How does a small protein hold on to a surface made largely of β-strands? Backbone groups there need hydrogen-bond partners, while the nonpolar side chains between them need cover of a matching shape. Our target is a HAF repeat-containing protein from Paraburkholderia hospita, and our binder is an 81-residue minibinder. Every structure and binding effect here is a model's prediction, and experiments might tell a different story.

The target sequence: MPGGSASRATGINARGDVIGYSRTTGGKTHAFLYPESGHMTDLGALPGSSESEAWSINVHGDVVGDCIMADGTYRAFLYENGSMHDLNTLAGAGSGLILAKAGAISDSGQIVGFAQVNGIAHAVLLTPSGHGR

The starting binder: LRARIVSEDGRFPVVLFDLSELRDPDGRRPPPEEFERFVRRLFAEFRRALRRLGVTNVSDDELLELARRALEDWYDFTAAR

Here is the predicted structure of the unmutated complex.
Amino acid sequence: MPGGSASRATGINARGDVIGYSRTTGGKTHAFLYPESGHMTDLGALPGSSESEAWSINVHGDVVGDCIMADGTYRAFLYENGSMHDLNTLAGAGSGLILAKAGAISDSGQIVGFAQVNGIAHAVLLTPSGHGR
Amino acid sequence: LRARIVSEDGRFPVVLFDLSELRDPDGRRPPPEEFERFVRRLFAEFRRALRRLGVTNVSDDELLELARRALEDWYDFTAAR
């Protein structure tokens, strides 16, 4: 039975695009993007994961959030250009540092969240290495 | 509350911030005025780190909001005892 608490909106951009997470028919939670005009898009999950949550969207429609992986760990994602990407891969983060959640993205492309480093959570700031879009 | 740049390769340079000094010893969240002071401290560190990386295309308003969101998330993650 669909319930009123099966989905949660977590962010909106200036164009009125809404993001969040919702339970799928398979009982897994997936990040979604609901454009102001159009149909809801299931953003999927990273390879090796079946659950995702979106936390922030910018004016360009870039979405950040996290996935829970099969081994129980969390990985931060960036969804851009119709595809979800592991931020750990995009950032080239080394061993011993896992970008676990991305909680906000700016219109200029800066991403904040947290990482685990030797069992201690740190705030993290990522910035694109060039001009934004 | 010191920044450490840990990745400069790839598309996204990464900066880490150890926020341990902003924890209350009893695990309590700071009152609103103290929280806002902490947001401004983190904002200043974000700004400093981005300047060291040569980033000039982000506004102070955007950085302040990013700092606020980062601190809120960090307290949510670390507040439980």
């Amino acid at each position: 039975m669909p319930g009123g608490s099966a989905s949660r909106a977590t962010g909106i951009n200036a164009r009125g695009d809404v993001i969040g997470y919702s339970r799928t028919t398979g009982g897994k939670t997936h990040a979604f993007l609901y454009p102001e005009s159009g149909h809801m898009t299931d953003l999927g999950a990273l390879p090796g994961s079946s659950e995702s949550e979106a936390w922030s969207i910018n004016v360009h429609g870039d979405v950040v959030g996290d996935c829970i992986m099969a081994d129980g760990t969390y990985r931060a994602f960036l969804y851009e250009n119709g595809s979800m990407h592991d931020l750990n891969t995009l950032a080239g983060a080394g061993s011993g540092l896992i970008l676990a959640k991305a909680g906000a993205i700016s219109d200029s492309g800066q991403i904040v969240g947290f990482a685990q480093v030797n069992g201690i959570a740190h705030a993290v700031l990522l910035t694109p290495s060039g001009h934004g879009r | 509350l010191r920044a450490r740049i840990v990745s400069e390769d790839g598309r996204f340079p990464v900066v880490l911030f150890d926020l341990s000094e902003l924890r209350d010893p009893d695990g309590r969240r700071p009152p609103p005025e103290e929280f806002e002071r902490f947001v401004r401290r983190l904002f200043a560190e974000f700004r400093r780190a981005l300047r060291r990386l040569g980033v000039t295309n982000v506004s102070d308003d955007e950085l302040l909001e990013l700092a606020r969101r980062a601190l809120e998330d960090w307290y949510d993650f670390t507040a439980a005892r």

The binder's second strand pairs with target residues Ala123 to Thr127, and its two helices lie against neighbouring strands. Each mutant is made from the incumbent, our best design so far, and compared with it. Substitutions are always in the binder.

## Mutant 1

We begin with Leu19Tyr + Phe77Leu. Loop residue Leu19 rests on the target's Ala123, and Phe77, in the second helix, on its Phe114 and Ala121. The modelled interaction gets weaker. Tyr19 keeps Ala123, but Leu77 loses Ala121, and the salt bridge from binder Asp73 to target Lys101 disappears. Either substitution could be responsible.

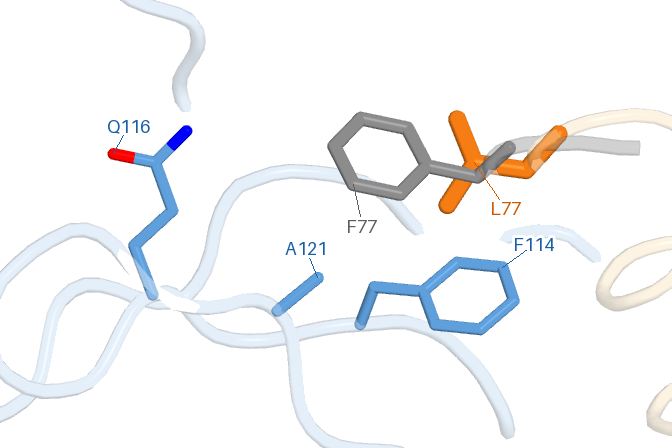
Phe77Leu near target Phe114, Gln116 and Ala121, with the old side chain gray, the new orange and target residues blue. In every panel, a dashed line is a polar contact in that particular model; the description keeps to bonds found in a majority of the models.

## Mutant 2

In Asp9Ala + Leu16Asn, loop residue Asp9 grazes the target's Ala91, while strand residue Leu16 covers its Leu97, Val117 and Val124. Predicted affinity holds steady, so the incumbent stays. Asn16 hydrogen-bonds to target His122, perhaps offsetting the lost nonpolar packing.

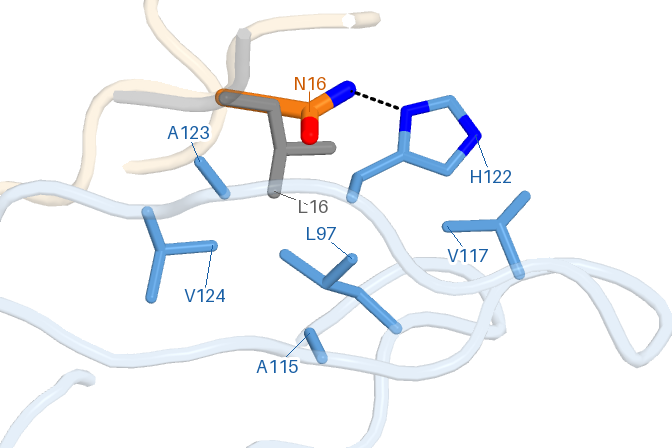
Leu16Asn among target Leu97, Val117, His122 and Val124.

## Mutant 3

Leu16Trp + Asn57Leu changes that leucine again, along with a loop residue whose backbone bonds to target Ser108. This mutant is predicted to bind worse. Trp16 touches target Leu97 and His122 but neither valine, suggesting an awkward fit, and the Ser108 bond is also gone.

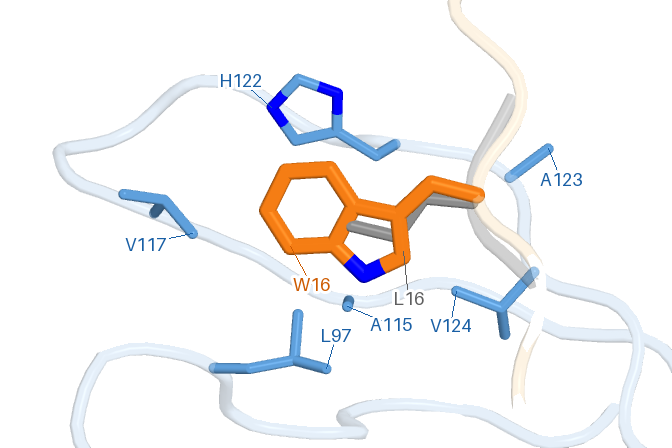
Leu16Trp with target Leu97, Val117, His122 and Val124.

## Mutant 4

Leu66Glu + Arg69Phe alters the second helix. Leu66 lies across target Ala104, Ile105, Ser106 and Val112, and Arg69 bonds to the backbone of target Trp55 and Gly103. Predicted affinity falls. Glu66 finds target Gln110, but it brings charge against nonpolar Val112, and Phe69 cannot make arginine's hydrogen bonds. Both changes plausibly cost something.

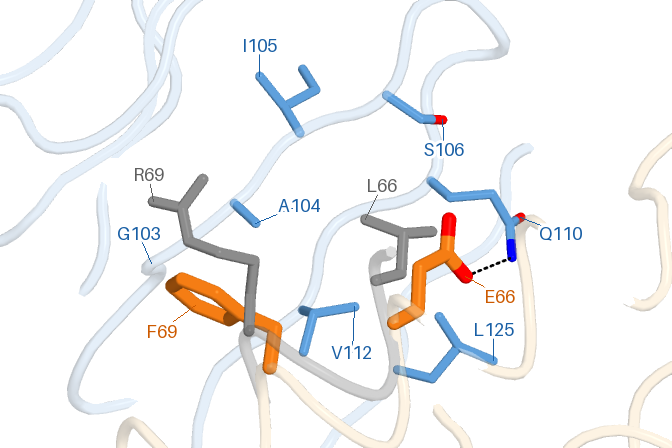
Leu66Glu + Arg69Phe beside target Gly103, Ala104, Gln110 and Val112.

## Mutant 5

Phe12Leu + Val14Trp sits on the pairing strand. Phe12 fills a hydrophobic hollow including target Leu87, Leu90, Ile111 and Leu126, and Val14 touches Leu126. The pair is predicted to be harmless, and the incumbent remains. Leu12 reaches less of the hollow, while Trp14 spreads over target Ala91, Leu97 and Val124, so gain may balance loss.

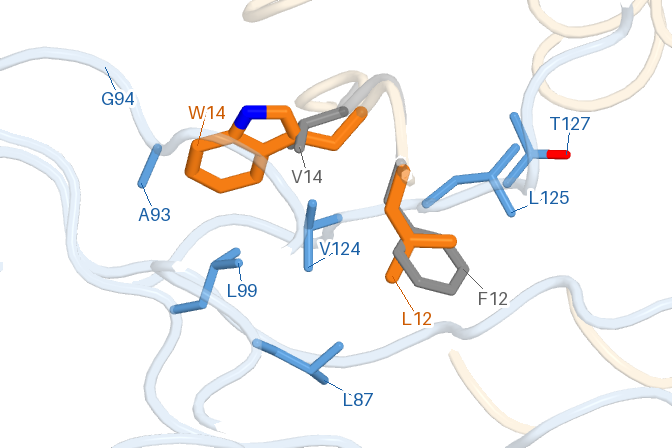
Phe12Leu + Val14Trp near target Leu87, Ala93, Leu99 and Val124.

## Mutant 6

With Asp18Ala + Leu19Ile, we replace loop residues that brush target His122 and rest on target Ala123, respectively. We get what is expected to be a weaker binder. Both local contacts persist, offering little explanation, although the salt bridge to target Lys101 is lost again.

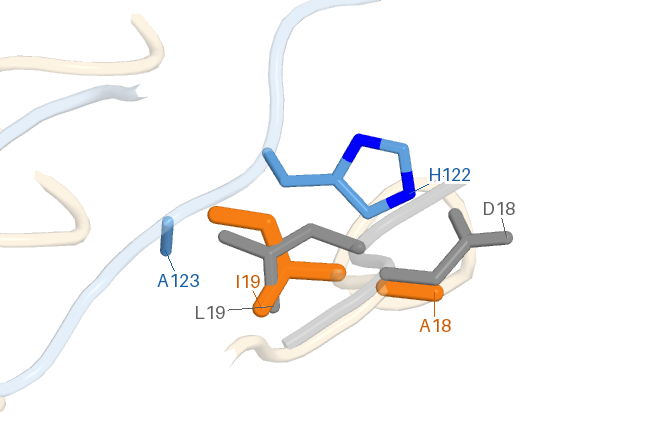
Asp18Ala + Leu19Ile next to target His122 and Ala123.

## Mutant 7

Next is Val15Phe + Leu19Phe. Val15 pairs through its backbone with target Leu125, and Leu19 meets target Ala123. These substitutions are predicted to be harmful. Phe15 adds packing on Leu125, yet contacts with target Val124, Thr127 and Lys101 are lost elsewhere. The added bulk may shift how the binder sits.

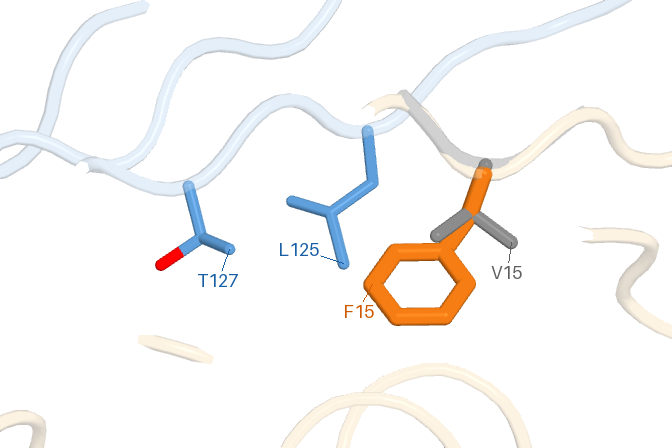
Val15Phe with target Leu125 and Thr127.

## Mutant 8

Consider Pro13Ala + Glu65Arg. Strand residue Pro13 pairs with target Thr127 and packs against it and Ser129, whereas Glu65, in the second helix, has no lasting partner. The modelled interaction gets stronger. Ala13 keeps the backbone pairing, and Arg65 bonds to the backbone of target Ile105. That bond may help, as may removing a negative charge near target Asp107, though we cannot separate the substitutions. The Lys101 salt bridge vanishes here too, so it seems dispensable. This mutant becomes the incumbent.

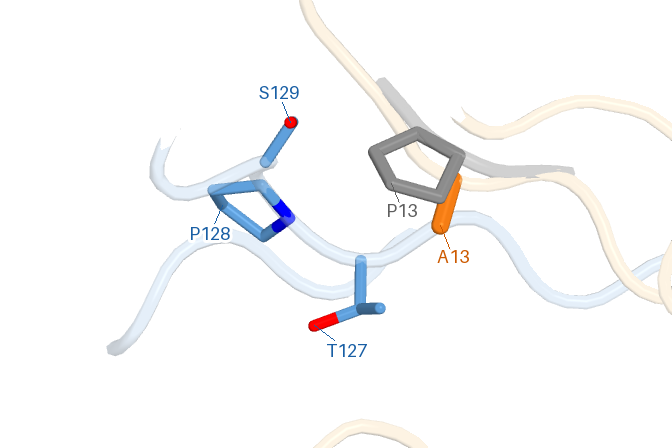
Pro13Ala beside target Thr127, Pro128 and Ser129.

## Mutant 9

In Ser7Asn + Asp73Val, first-strand Ser7 bonds to the backbone of target Ala91, and helical Asp73 now only skims target Gly103. Predicted affinity rises. Asn7 bonds to the backbones of both Ala91 and Gly92, while Val73 sits lightly against target Lys101, Gly103, Gly113 and Phe114. The amide's extra reach could help, and so could shedding an unpaired charge. Both substitutions are carried forward.

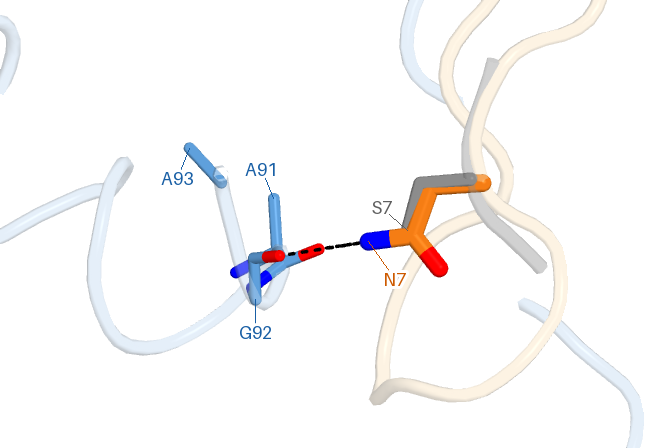
Ser7Asn with target Ala91, Gly92 and Ala93.

## Mutant 10

Glu8Arg + Phe77Tyr changes a loop residue grazing target Ser129 and a ring now resting on target Tyr74, Lys101 and Phe114. The mutant is predicted to bind about as well, and is not kept. Arg8 finds no steady partner, and Tyr77 trades target Tyr74 for a hydrogen bond to Gln116, apparently an even exchange.

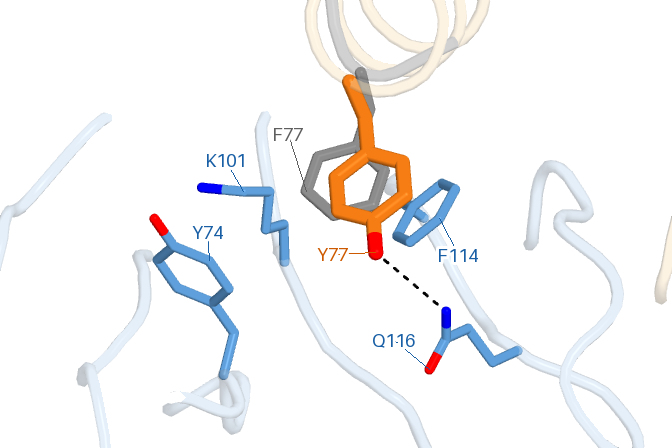
Phe77Tyr among target Tyr74, Lys101, Phe114 and Gln116.

## Mutant 11

Glu8Arg + Asp9Gly replaces loop acids that only brush target Ser129 and His131. The modelled interaction is essentially unchanged, and so is our incumbent. Arg8 rests on target Gly92, and Gly9 has no partner. These side chains probably contribute little.

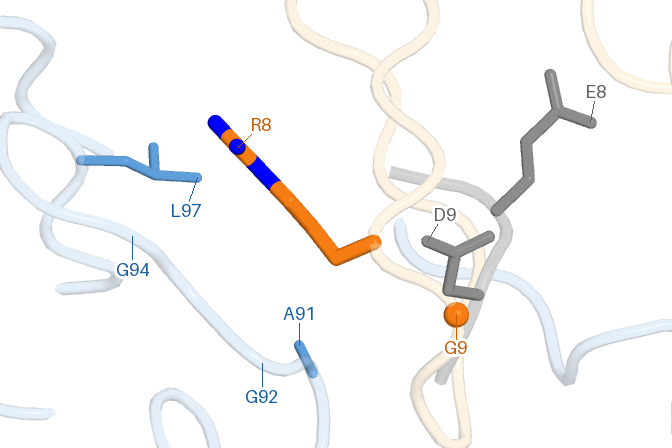
Glu8Arg + Asp9Gly near target Ala91, Gly92 and Leu97, with the old binder overlaid on the new pose.

## Mutant 12

Asn7Val + Ala13His revisits the residues bonded to the backbones of target Ala91 and Gly92, and of Thr127. Predicted affinity stays level, and neither substitution is retained. Val7 loses its hydrogen bonds, while His13 keeps the pairing and packs on target Thr127 and Ser129. Either the effects cancel or both are small.

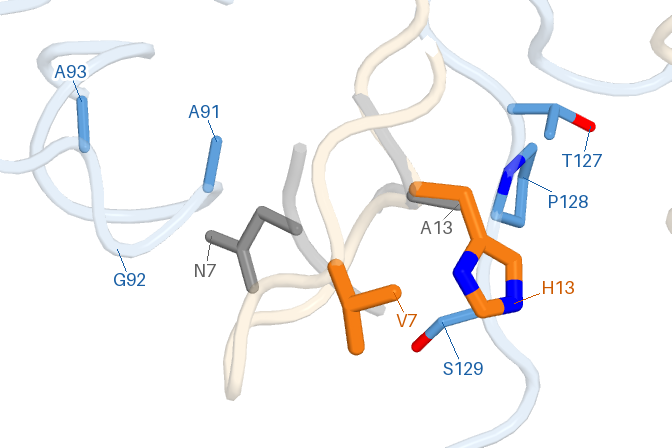
Asn7Val + Ala13His with target Ala91, Gly92, Thr127 and Ser129.

## Mutant 13

For Arg4Gln + Leu16Phe, first-strand Arg4 lightly touches target Val117 and His122, and Leu16 packs on both, plus Leu97 and Val124. The result is predicted to bind worse. Gln4 loses contact, while Phe16 keeps all of leucine's partners, so the contacts explain little. Recalling tryptophan, we might suspect that rings fit poorly here.

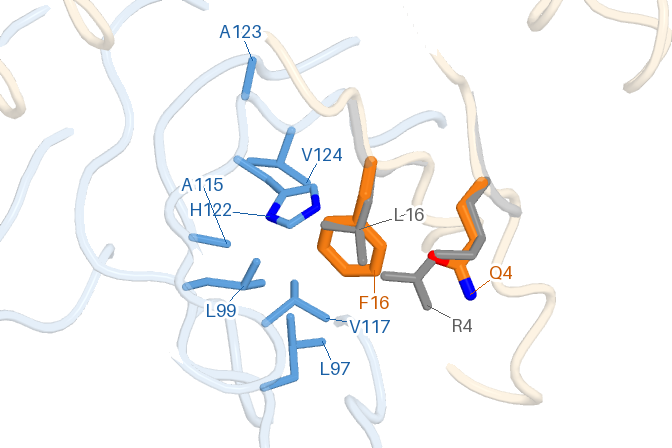
Arg4Gln + Leu16Phe near target Leu97, Val117, His122 and Val124.

## Mutant 14

Take Val58Gln + Leu66Asn. Loop residue Val58 leans on target Gln110, and Leu66 on target Ala104, Ser106 and Val112. This is expected to be a weaker binder. Gln58 keeps its neighbour, but Asn66 retains only Val112, and the helix loses hydrogen bonds to target Ile105 and Asp107. A small polar residue probably seats the helix less well.

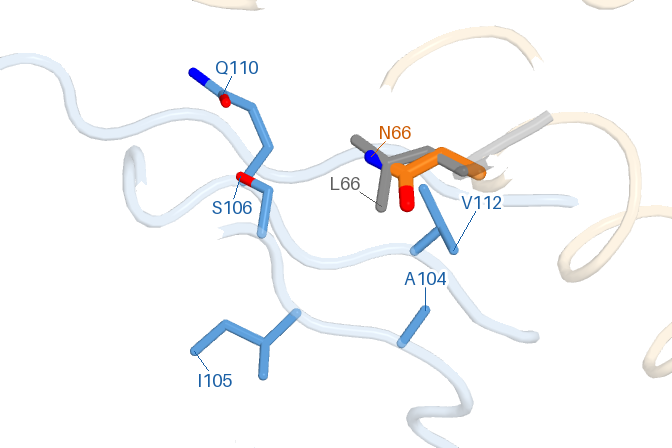
Leu66Asn facing target Ala104, Ser106 and Val112.

## Mutant 15

Phe46Ile + Leu50Ser takes us to the first helix, where Phe46 covers target Val112 and Leu125, and Leu50 covers Leu125 and Thr127. The change is predicted to be harmless, leaving the incumbent in place. Ile46 barely reaches the target, but Ser50 bonds to its Gln110. Binder Val15 and Leu53 now pack on Leu125 and Thr127, respectively, which may compensate.

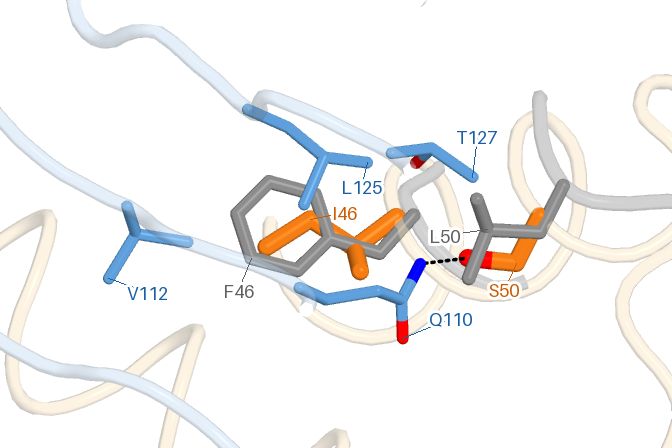
Phe46Ile + Leu50Ser with target Gln110, Val112, Leu125 and Thr127.

## Mutant 16

In Glu8Asn + Glu62Met, Glu8 skims target Ser129. Helical Glu62 rests on target Ser106 and bonds to the backbone of Asp107, close to that residue's like charge. Predicted affinity hardly moves, so we keep the incumbent. Asn8 has no partner, and Met62 keeps only Ser106. Relief from repulsion may offset the lost hydrogen bonding.

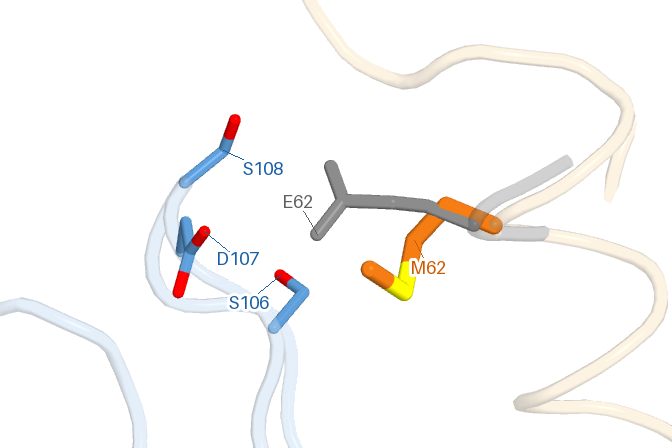
Glu62Met beside target Ser106, Asp107 and Ser108.

## Mutant 17

Val55Pro + Leu66Ile changes a loop residue lying on target Thr127 and the leucine over target Ala104, Ser106 and Val112. The modelled interaction gets much weaker. Pro55 loses Thr127, Ile66 loses Ala104, and binder Arg65 no longer bonds to target Ile105. Proline may distort the loop, and β-branched isoleucine may suit the helix poorly, but we cannot apportion the damage.

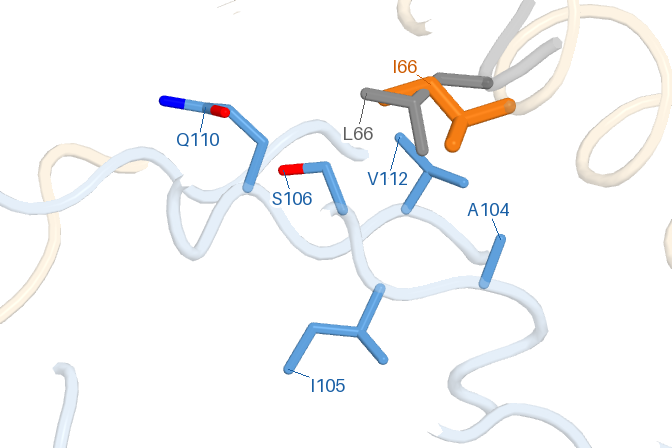
Leu66Ile with target Ala104, Ile105, Ser106 and Val112.

## What the target asks for

Our best design is mutant 9, carrying Ser7Asn + Pro13Ala + Glu65Arg + Asp73Val. It is predicted to bind better than the starting binder, and its interface is modelled with confidence.

Its sequence: LRARIVNEDGRFAVVLFDLSELRDPDGRRPPPEEFERFVRRLFAEFRRALRRLGVTNVSDDELLRLARRALEVWYDFTAAR

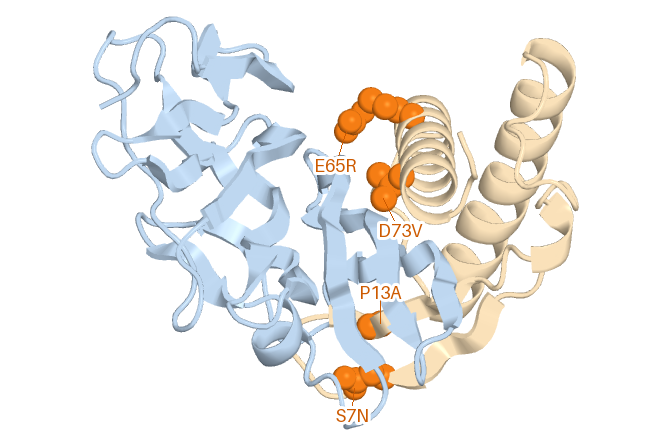
The final complex, with the target pale blue, the binder pale orange and the changed side chains as orange spheres.

The predictions favor a binder whose residues 13, 15 and 17 pair with the backbone of target Thr127, Leu125 and Ala123. Beside them, Phe12 fills the hollow around target Leu90, though a smaller residue is tolerated alongside Trp14. Binder Arg11, never varied, forms a salt bridge with target Glu80.

On the second helix, they favor leucine at 66, over target Ala104 and Val112, flanked by arginines at 65 and 69 that reach the target's backbone. Asn7 and Val73 are favored as a pair, and position 77 accepts phenylalanine or tyrosine against target Phe114. Binder positions 8, 9, 46, 50 and 62 appear more forgiving.

Since substitutions always came in pairs, the warnings are provisional. The predictions argue against aromatic rings at 16, against proline at 55 combined with isoleucine at 66, and against replacing Leu19 or Leu66, since every mutant that did so is expected to bind worse.